The target was an AraC family transcriptional regulator from Enterobacteriaceae.

Target sequence: SPEAIKNSLAVAFLTKIIYQWICLMHAVGKKDPQRRQIEKLIATLHASLQQRWSVADMAATIPCSEAWLRRLFLRYTGKTPKEYYLNARLDLALSLLKQ

Starting antibody Fv, each chain numbered sequentially: VH: EVQLVESGGGLVQPGGSLRLSCAASGFTIDDYLIHWVRQAPGKGLEWVGWIDPDSGETDYADSVKGRFTISADTSKNTAYLQMNSLRAEDTAVYYCARDAGYIDYWGQGTLVTVSS VL: DIQMTQSPSSLSASVGDRVTITCRASQDDSYFRAWYQQKPGKAPKLLIYSTDNRASGVPSRFSGSGSGTDFTLTISSLQPEDFATYYCQQEDEKTFTFGQGTKVEIK

Modelled complex:
């Protein structure tokens, strides 16, 4: 029927658009995967600041060595992982005191 | 002020050894990678290796693996390059450099000449 | 190891010229890229890090760009103090590679 043909064309068109979006998102991620790894770790840290995190724990999530982790944190945040984490926890503690 | 000062360069015979020092001031080396980079006369820059002074982890260019060793003494805020089994092609100005996610500060360099 | 081919190896230019230096890596990766300036008898200085970020104190006439295997340093209006040798640098995981250098000379 004409309606069935029109619906199939709409599905094909949407499928093509969705595929193009996936390819674009993958290409953006390939631009700087190290930044993306650090940003993902930072998001995880902020979601669980009440938990204890060692630098070794942080490095294991990527995974990488502690030396490499420190280098990447300096590159993308200007702080070591230890300094970044302690500052984030301090900010949380200050925020809770104002409640 | 961030500063790196290399020392220990000089004339040495092929097969000899030499130890270079990289004294840091204005920052604590524990927090950064420290690189050694060399430049043969009239040539370009060649990466030699790095150390993380906090953990002692190192890595080296293939051209120097097994002959050169990078170490650090955090109590003296100093990194070292031990060069053994020196060859004529090791003749270069040797720089140390700080890495804060990218190499941002360099020392003035120290000349090593390997010649009979 | 990543191979870096820097071109041209030298160039002559006049004050005010637009200068472009190209660096090509042997592999397409997304690792860090940097550019350094070196004057005779001096240590290198950082100009550009992370492909297109100017280091502190670097004049705005310097810019970096590129993606994939091809990266460029551009000096939009060459000044007398810009006559120097320029090096690109790339890292691959834990190893570091410099280009062979481009000497920029006064015409």
């Amino acid at each position: 029927s004409p309606e069935a043909i029109k619906n199939s064309l709409a599905v094909a068109f949407l499928t093509k658009i969705i595929y193009q979006w996936i390819c674009l998102m993958h290409a953006v991620g390939k631009k700087d995967p190290q930044r993306r790894q650090i940003e993902k770790l930072i998001a995880t840290l902020h979601a669980s600041l009440q938990q204890r995190w060692s630098v070794a724990d942080m490095a294991a999530t990527i995974p990488c060595s502690e030396a490499w982790l420190r280098r990447l944190f300096l590159r993308y945040t200007g702080k070591t992982p230890k300094e970044y984490y302690l500052n984030a926890r301090l900010d949380l503690a200050l925020s809770l005191l104002k409640q | 002020e961030v500063q790196l000062v290399e020392s220990g360069g000089g004339l040495v015979q092929p097969g000899g050894s030499l130890r270079l020092s990289c004294a840091a001031s204005g920052f604590t080396i524990d927090d950064y990678l420290i690189h050694w980079v060399r430049q043969a006369p009239g040539k370009g820059l060649e990466w030699v290796g790095w150390i993380d002074p906090d953990s002692g982890e190192t890595d080296y260019a293939d051209s120097v693996k097994g002959r050169f060793t990078i170490s650090a003494d955090t109590s003296k805020n100093t990194a070292y390059l031990q060069m053994n089994s020196l060859r004529a092609e090791d003749t270069a100005v040797y720089y140390c450099a700080r890495d804060a996610g990218y190499i941002d500060y360099w020392g003035q360099g120290t000349l090593v000449t390997v010649s009979s | 190891d990543i191979q870096m081919t820097q071109s041209p190896s030298s160039l002559s230019a006049s004050v005010g010229d637009r200068v472009t230096i190209t660096c090509r890596a042997s592999q397409d990766d997304s690792y860090f890229r940097a550019w350094y300036q070196q004057k005779p008898g001096k240590a290198p200085k950082l100009l550009i890090y992370s492909t297109d970020n100017r280091a502190s104190g670097v004049p705005s006439r310097f810019s970096g760009s590129g993606s994939g295997t091809d990266f460029t340093l551009t000096i939009s209006s060459l000044q007398p103090e810009d006559f120097a040798t320029y090096y690109c640098q790339q890292e691959d995981e834990k190893t570091f590679t410099f280009g062979q250098g481009t000497k920029v000379e006064i015409k």

Every structure and every effect on binding described here was computed, not measured.

The first mutant combined heavy D54E in CDR-H2 with light S50T in CDR-L2. Heavy D54 lay against target R70, while light S50 had no consistent partner. What the pair did, basically, was boost predicted binding, and both substitutions were carried forward. Heavy E54 stayed on target R70 and added a salt bridge to target K82; light T50 still made no lasting contact. Glutamate's longer reach was the likelier cause, though neither substitution was tested alone.

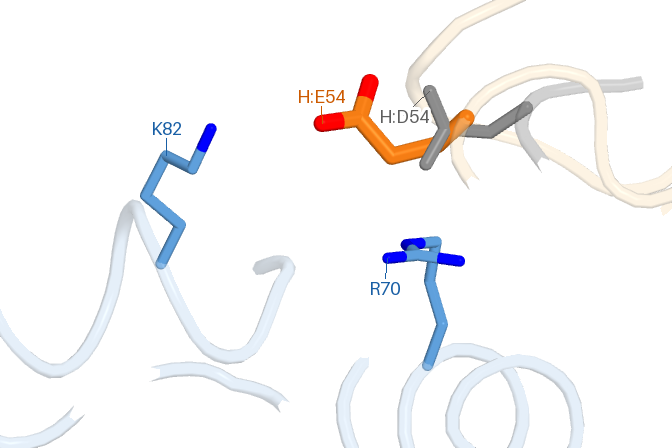
Heavy D54E beside target R70 and K82, with the old side chain in gray, the new one in orange and target residues in blue. Here and below, any dashes link polar atoms that lie close in one sampled model; the discussion ignores those that don't recur across predictions.

Next came heavy D99I in CDR-H3 with light E91R in CDR-L3. Both original acids formed salt bridges with target R71, and light E91 also bridged to target R75. This pair on the target: probable severe impairment compared with the best design so far. The antibody could no longer be placed reliably. Removing two carboxylates and setting a positive charge beside two arginines presumably turned attraction into repulsion.

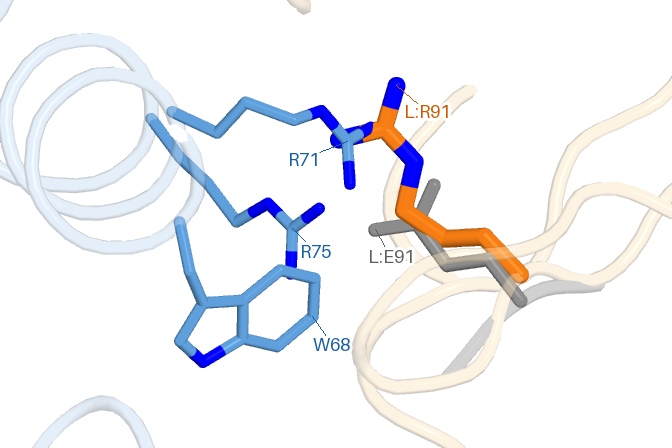
Light E91R, overlaid on the earlier pose, with target W68, R71 and R75.

Heavy G101H in CDR-H3 was paired with light Y31R in CDR-L1. The glycine's backbone hydrogen-bonded to target R75, and the tyrosine only grazed target Q34. The deal with this mutant was that it was predicted to bind far worse. No dependable binding position emerged. Histidine may have crowded a closely approaching loop, or the added arginine may have been repelled by the basic surface.

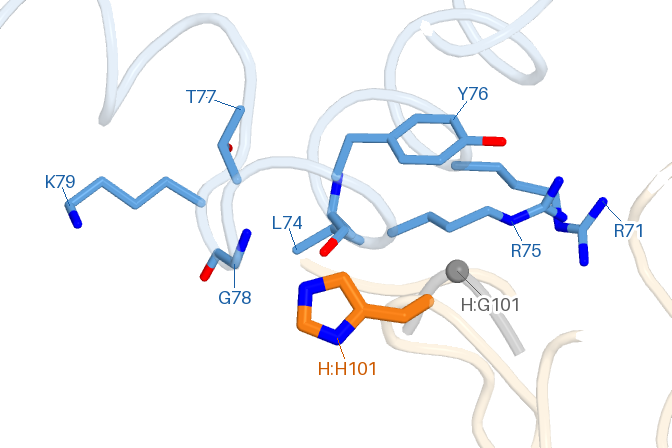
Heavy G101H, overlaid on the earlier pose, near target R71, L74, R75 and Y76.

Light E91N, made alone, put a neutral amide in place of the acid bridging target R71 and R75. Relative to the best design so far, it was predicted to be detrimental to binding. Light N91 lost both salt bridges and merely brushed target W68 and R71. Heavy G101 gained a backbone hydrogen bond to target R71, and light F32 settled against target Q34 and W68, but these apparently could not replace the charge pairing.

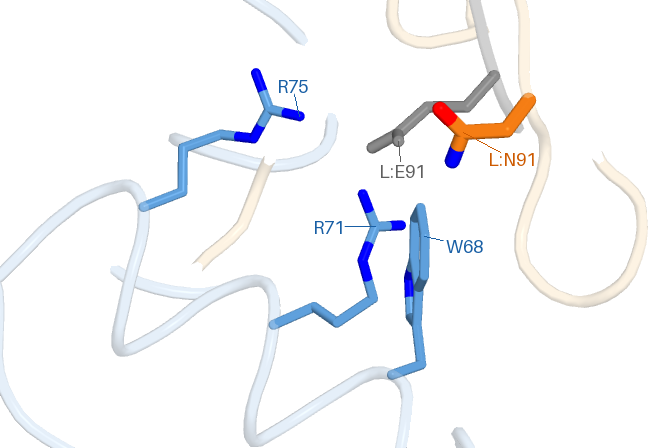
Light E91N with target W68, R71 and R75.

Heavy E57L in CDR-H2 came with heavy G101E. Heavy E57 hydrogen-bonded to target S65 and rested on target A67, while the glycine's backbone held target R75. In essence, these substitutions sharply reduced predicted binding, leaving no trustworthy model of the complex. Leucine could not supply the side-chain hydrogen bond, and even an acid may have been too bulky at heavy 101; the two effects could not be separated.

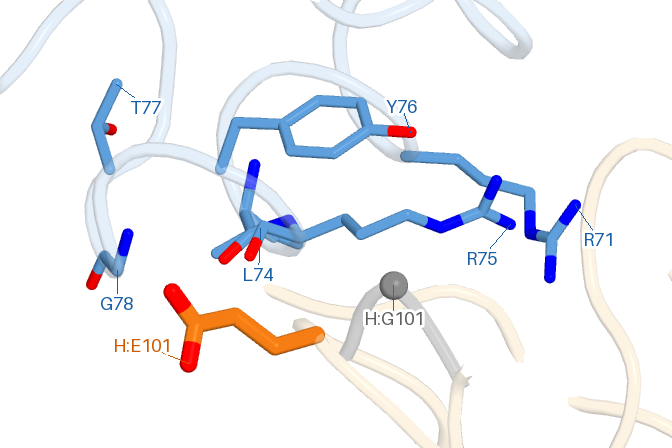
Heavy G101E, overlaid on the earlier pose, near target R71, L74, R75 and Y76.

Heavy E54D and heavy D99E changed the lengths of two acids. Heavy E54 touched target R70 and bridged to target K82, and heavy D99 paired with target R71. The predicted effect on the target: a large impairment, with no settled binding position. Since the starting design had accommodated aspartate at heavy 54, suspicion fell on heavy D99E, whose extra methylene may have pushed the carboxylate out of register.

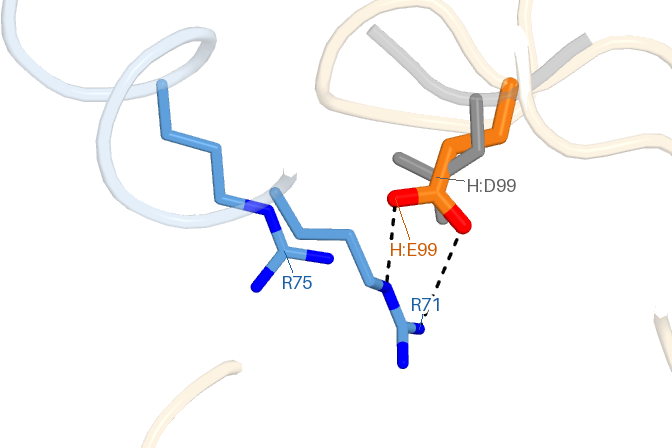
Heavy D99E with target R71 and R75.

Another mutant joined heavy G101W to light E93L in CDR-L3, replacing the glycine bonded to target R75 and a glutamate lying against target W68. Here the story was much weaker predicted binding, and the antibody's placement was uncertain. An indole probably needed more room than the glycine site offered, although losing the light-chain acid could also have mattered.

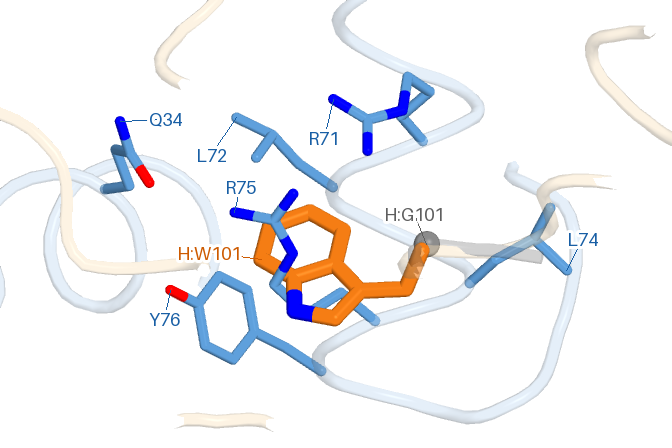
Heavy G101W, overlaid on the earlier pose, near target Q34, R71, L74 and R75.

Heavy E57P changed only the glutamate that contacted target S65 and A67. Against the best design so far, it was expected to be highly detrimental to binding. No reliable complex was obtained. Proline removed the charge and hydrogen-bonding side chain, and its constrained backbone may also have distorted CDR-H2.

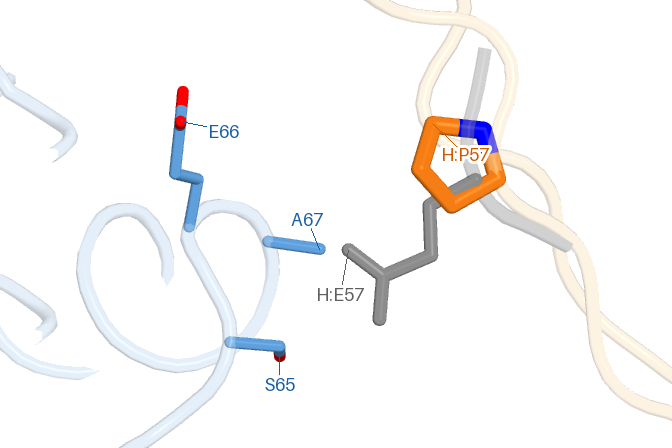
Heavy E57P with target S65, E66 and A67.

Heavy L33Y, in CDR-H1, replaced a leucine that leaned on target R71. What it did, basically, was cut predicted binding steeply. Without a credible binding position, there were no contacts to explain the result. Tyrosine's particular shape, or the position of its hydroxyl, may have suited the site poorly.

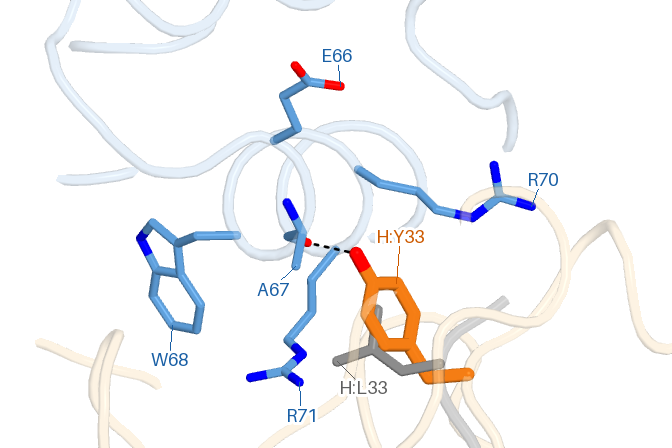
Heavy L33Y near target A67, W68, R70 and R71.

Heavy E57H put an imidazole where glutamate had bonded to target S65 and touched target A67. Heavy E57H on the target: probable impairment, as modelled. Histidine kept the contact with target A67 but lost the hydrogen bond. Elsewhere, heavy E54 gained a salt bridge to target R70, light E91 met target W68, and light E93 bonded to the backbone of target S65. These gains did not compensate, perhaps because negative charge at heavy 57 was itself useful near this basic site.

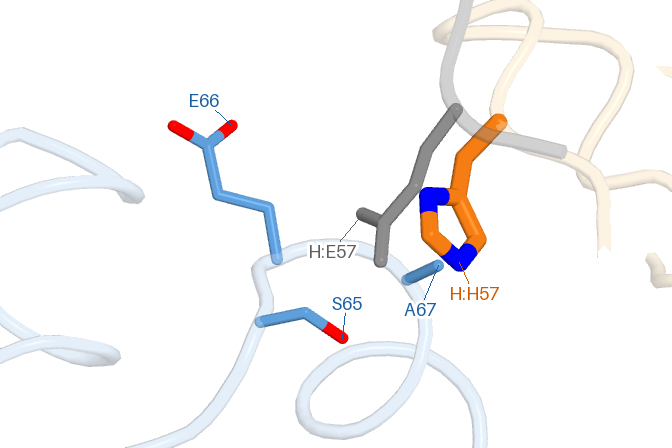
Heavy E57H with target S65, E66 and A67.

Heavy L33D was combined with light F32Y in CDR-L1. The leucine sat against target R71 and the phenylalanine against target R75. The upshot for this mutant was far worse predicted binding, with no well-defined complex. A short, charged aspartate may have removed needed nonpolar packing, but this pairing alone could not show which substitution was responsible.

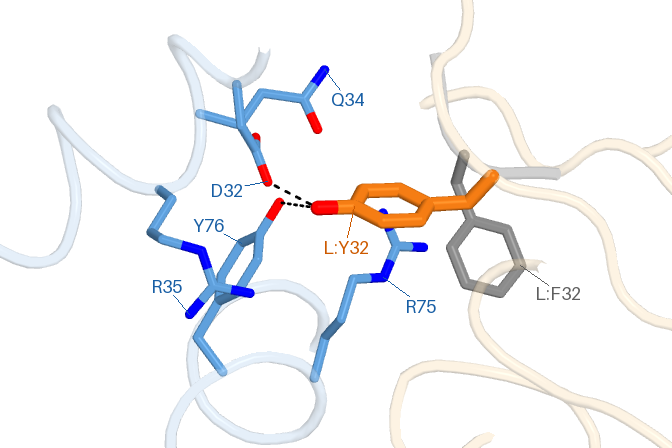
Light F32Y near target D32, Q34, R35 and R75.

Light F32Y was then tried with light E91D. Light F32 rested on target R75, and light E91 bridged target R71 and R75. Relative to the best design so far, the pair was predicted to benefit binding, and both substitutions were kept. Light Y32 hydrogen-bonded to target D32 and lay against target Q34, while light D91 preserved both salt bridges. Light T50 now reached target R75, and light E93 took over the hydrogen bond to target S65 from heavy E57. The hydroxyl plausibly added an anchor as the shorter acid adjusted the fit, though neither could be credited alone. The result also made heavy L33D the likelier culprit in the preceding mutant.

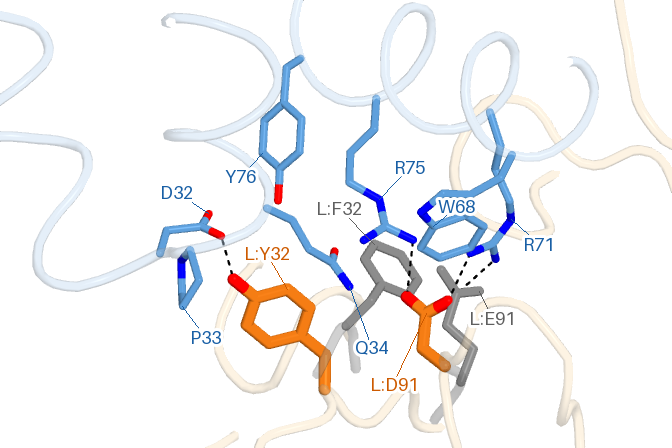
Light F32Y and light E91D near target D32, Q34, R71 and R75.

Heavy G101Y, on its own, replaced the glycine whose backbone bonded to target R75. Put simply, it greatly reduced predicted binding, and the antibody found no convincing position. Together with the histidine, glutamate and tryptophan mutants, this single substitution suggested that the loop needed glycine's small size or backbone freedom.

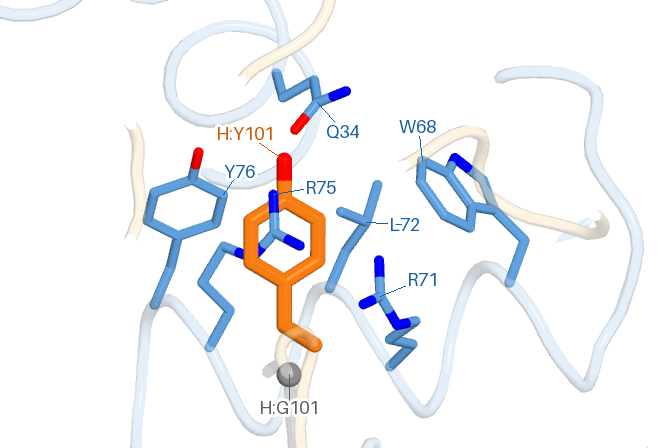
Heavy G101Y, overlaid on the earlier pose, near target Q34, W68, R71 and R75.

Heavy D99Y was paired with light E93M. The aspartate formed a salt bridge with target R71, and the glutamate bonded to target S65 and touched target W68. These two on the target: a probable large impairment in the prediction. Heavy Y99 still touched target R71, but without charge pairing. Light M93 spread across target Q34, W68, R71, L72 and R75, with a backbone hydrogen bond to target R71. Light D91 lost its bridge to target R71 and gained a backbone bond to target R75, light K94 met target W68, and heavy L33 and E57 lost contacts with target A67. The antibody seemed to have shifted, with added packing a poor exchange for two salt bridges.

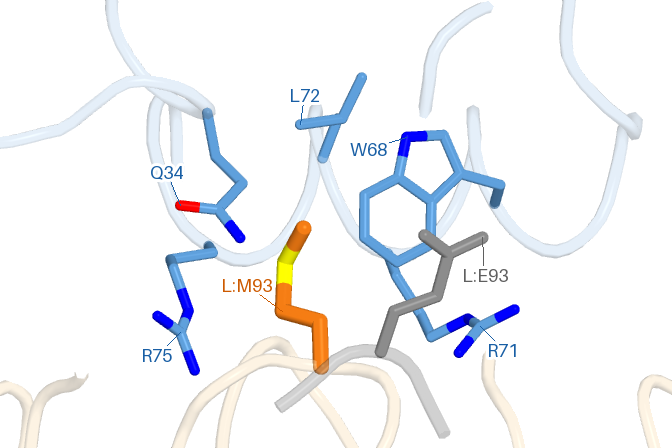
Light E93M, with the earlier binder overlaid on the new pose, among target Q34, W68, R71, L72 and R75.

Heavy L33W enlarged the leucine that by then rested on target A67. The deal with this mutant was better predicted binding, so it was retained. Heavy W33 covered target A67, W68 and R71 and hydrogen-bonded to the backbone of target A67. Heavy E57 gave up its own bond to that backbone and reclaimed target S65 from light E93. The indole probably offered both a broad surface and a well-placed donor; given the tyrosine result, aromatic bulk alone seemed insufficient.

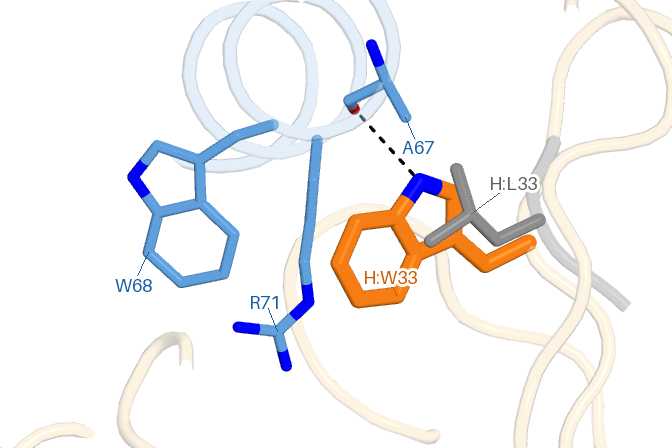
Heavy L33W with target A67, W68 and R71.

That mutant was the best overall and was predicted to bind far better than the start, with a confidently modelled interface. It carried heavy L33W and D54E, and light F32Y, S50T and E91D.

Final sequence: VH: EVQLVESGGGLVQPGGSLRLSCAASGFTIDDYWIHWVRQAPGKGLEWVGWIDPESGETDYADSVKGRFTISADTSKNTAYLQMNSLRAEDTAVYYCARDAGYIDYWGQGTLVTVSS VL: DIQMTQSPSSLSASVGDRVTITCRASQDDSYYRAWYQQKPGKAPKLLIYTTDNRASGVPSRFSGSGSGTDFTLTISSLQPEDFATYYCQQDDEKTFTFGQGTKVEIK

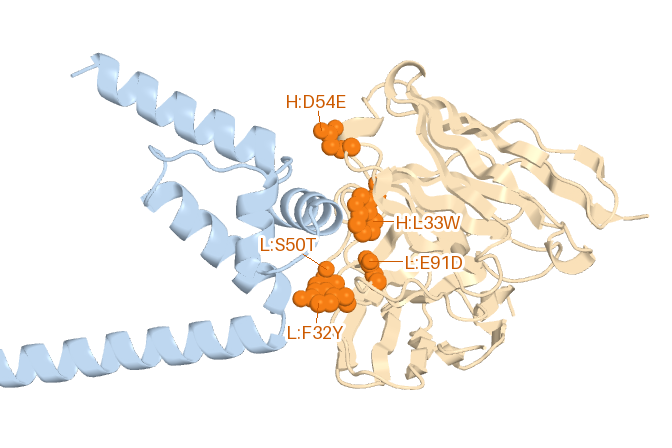
The whole final complex, with the target in pale blue, the binder in pale orange and side chains that differ from the start as orange spheres.

Above all, the predictions favored well-placed acids facing the target's helical arginines: heavy D99 at target R71, light D91 at target R71 and R75, and the unvaried heavy D52 at target R70. They also favored glycine at heavy 101, bonding through its backbone to target R75, glutamate at heavy 57 near target S65, and tryptophan at heavy 33 over target A67, W68 and R71. Light Y32, bonded to target D32, was supported only as part of a pair, as was heavy E54, whose bridge to target K82 was absent from the final model. Unvaried residues completed the packing: heavy D31, Y32 and W50 on target T80, L74 and A67 respectively, and light F96 on target W68 and R71.

The predictions disfavored mutants that removed or reversed the charge at light 91, put any tested side chain at heavy 101, replaced heavy E57, or placed tyrosine or aspartate at heavy 33. Every mutant altering heavy D99 also fared badly, even with glutamate, though each carried a second substitution. Extra contacts elsewhere did not restore predicted binding once the central salt bridges were lost.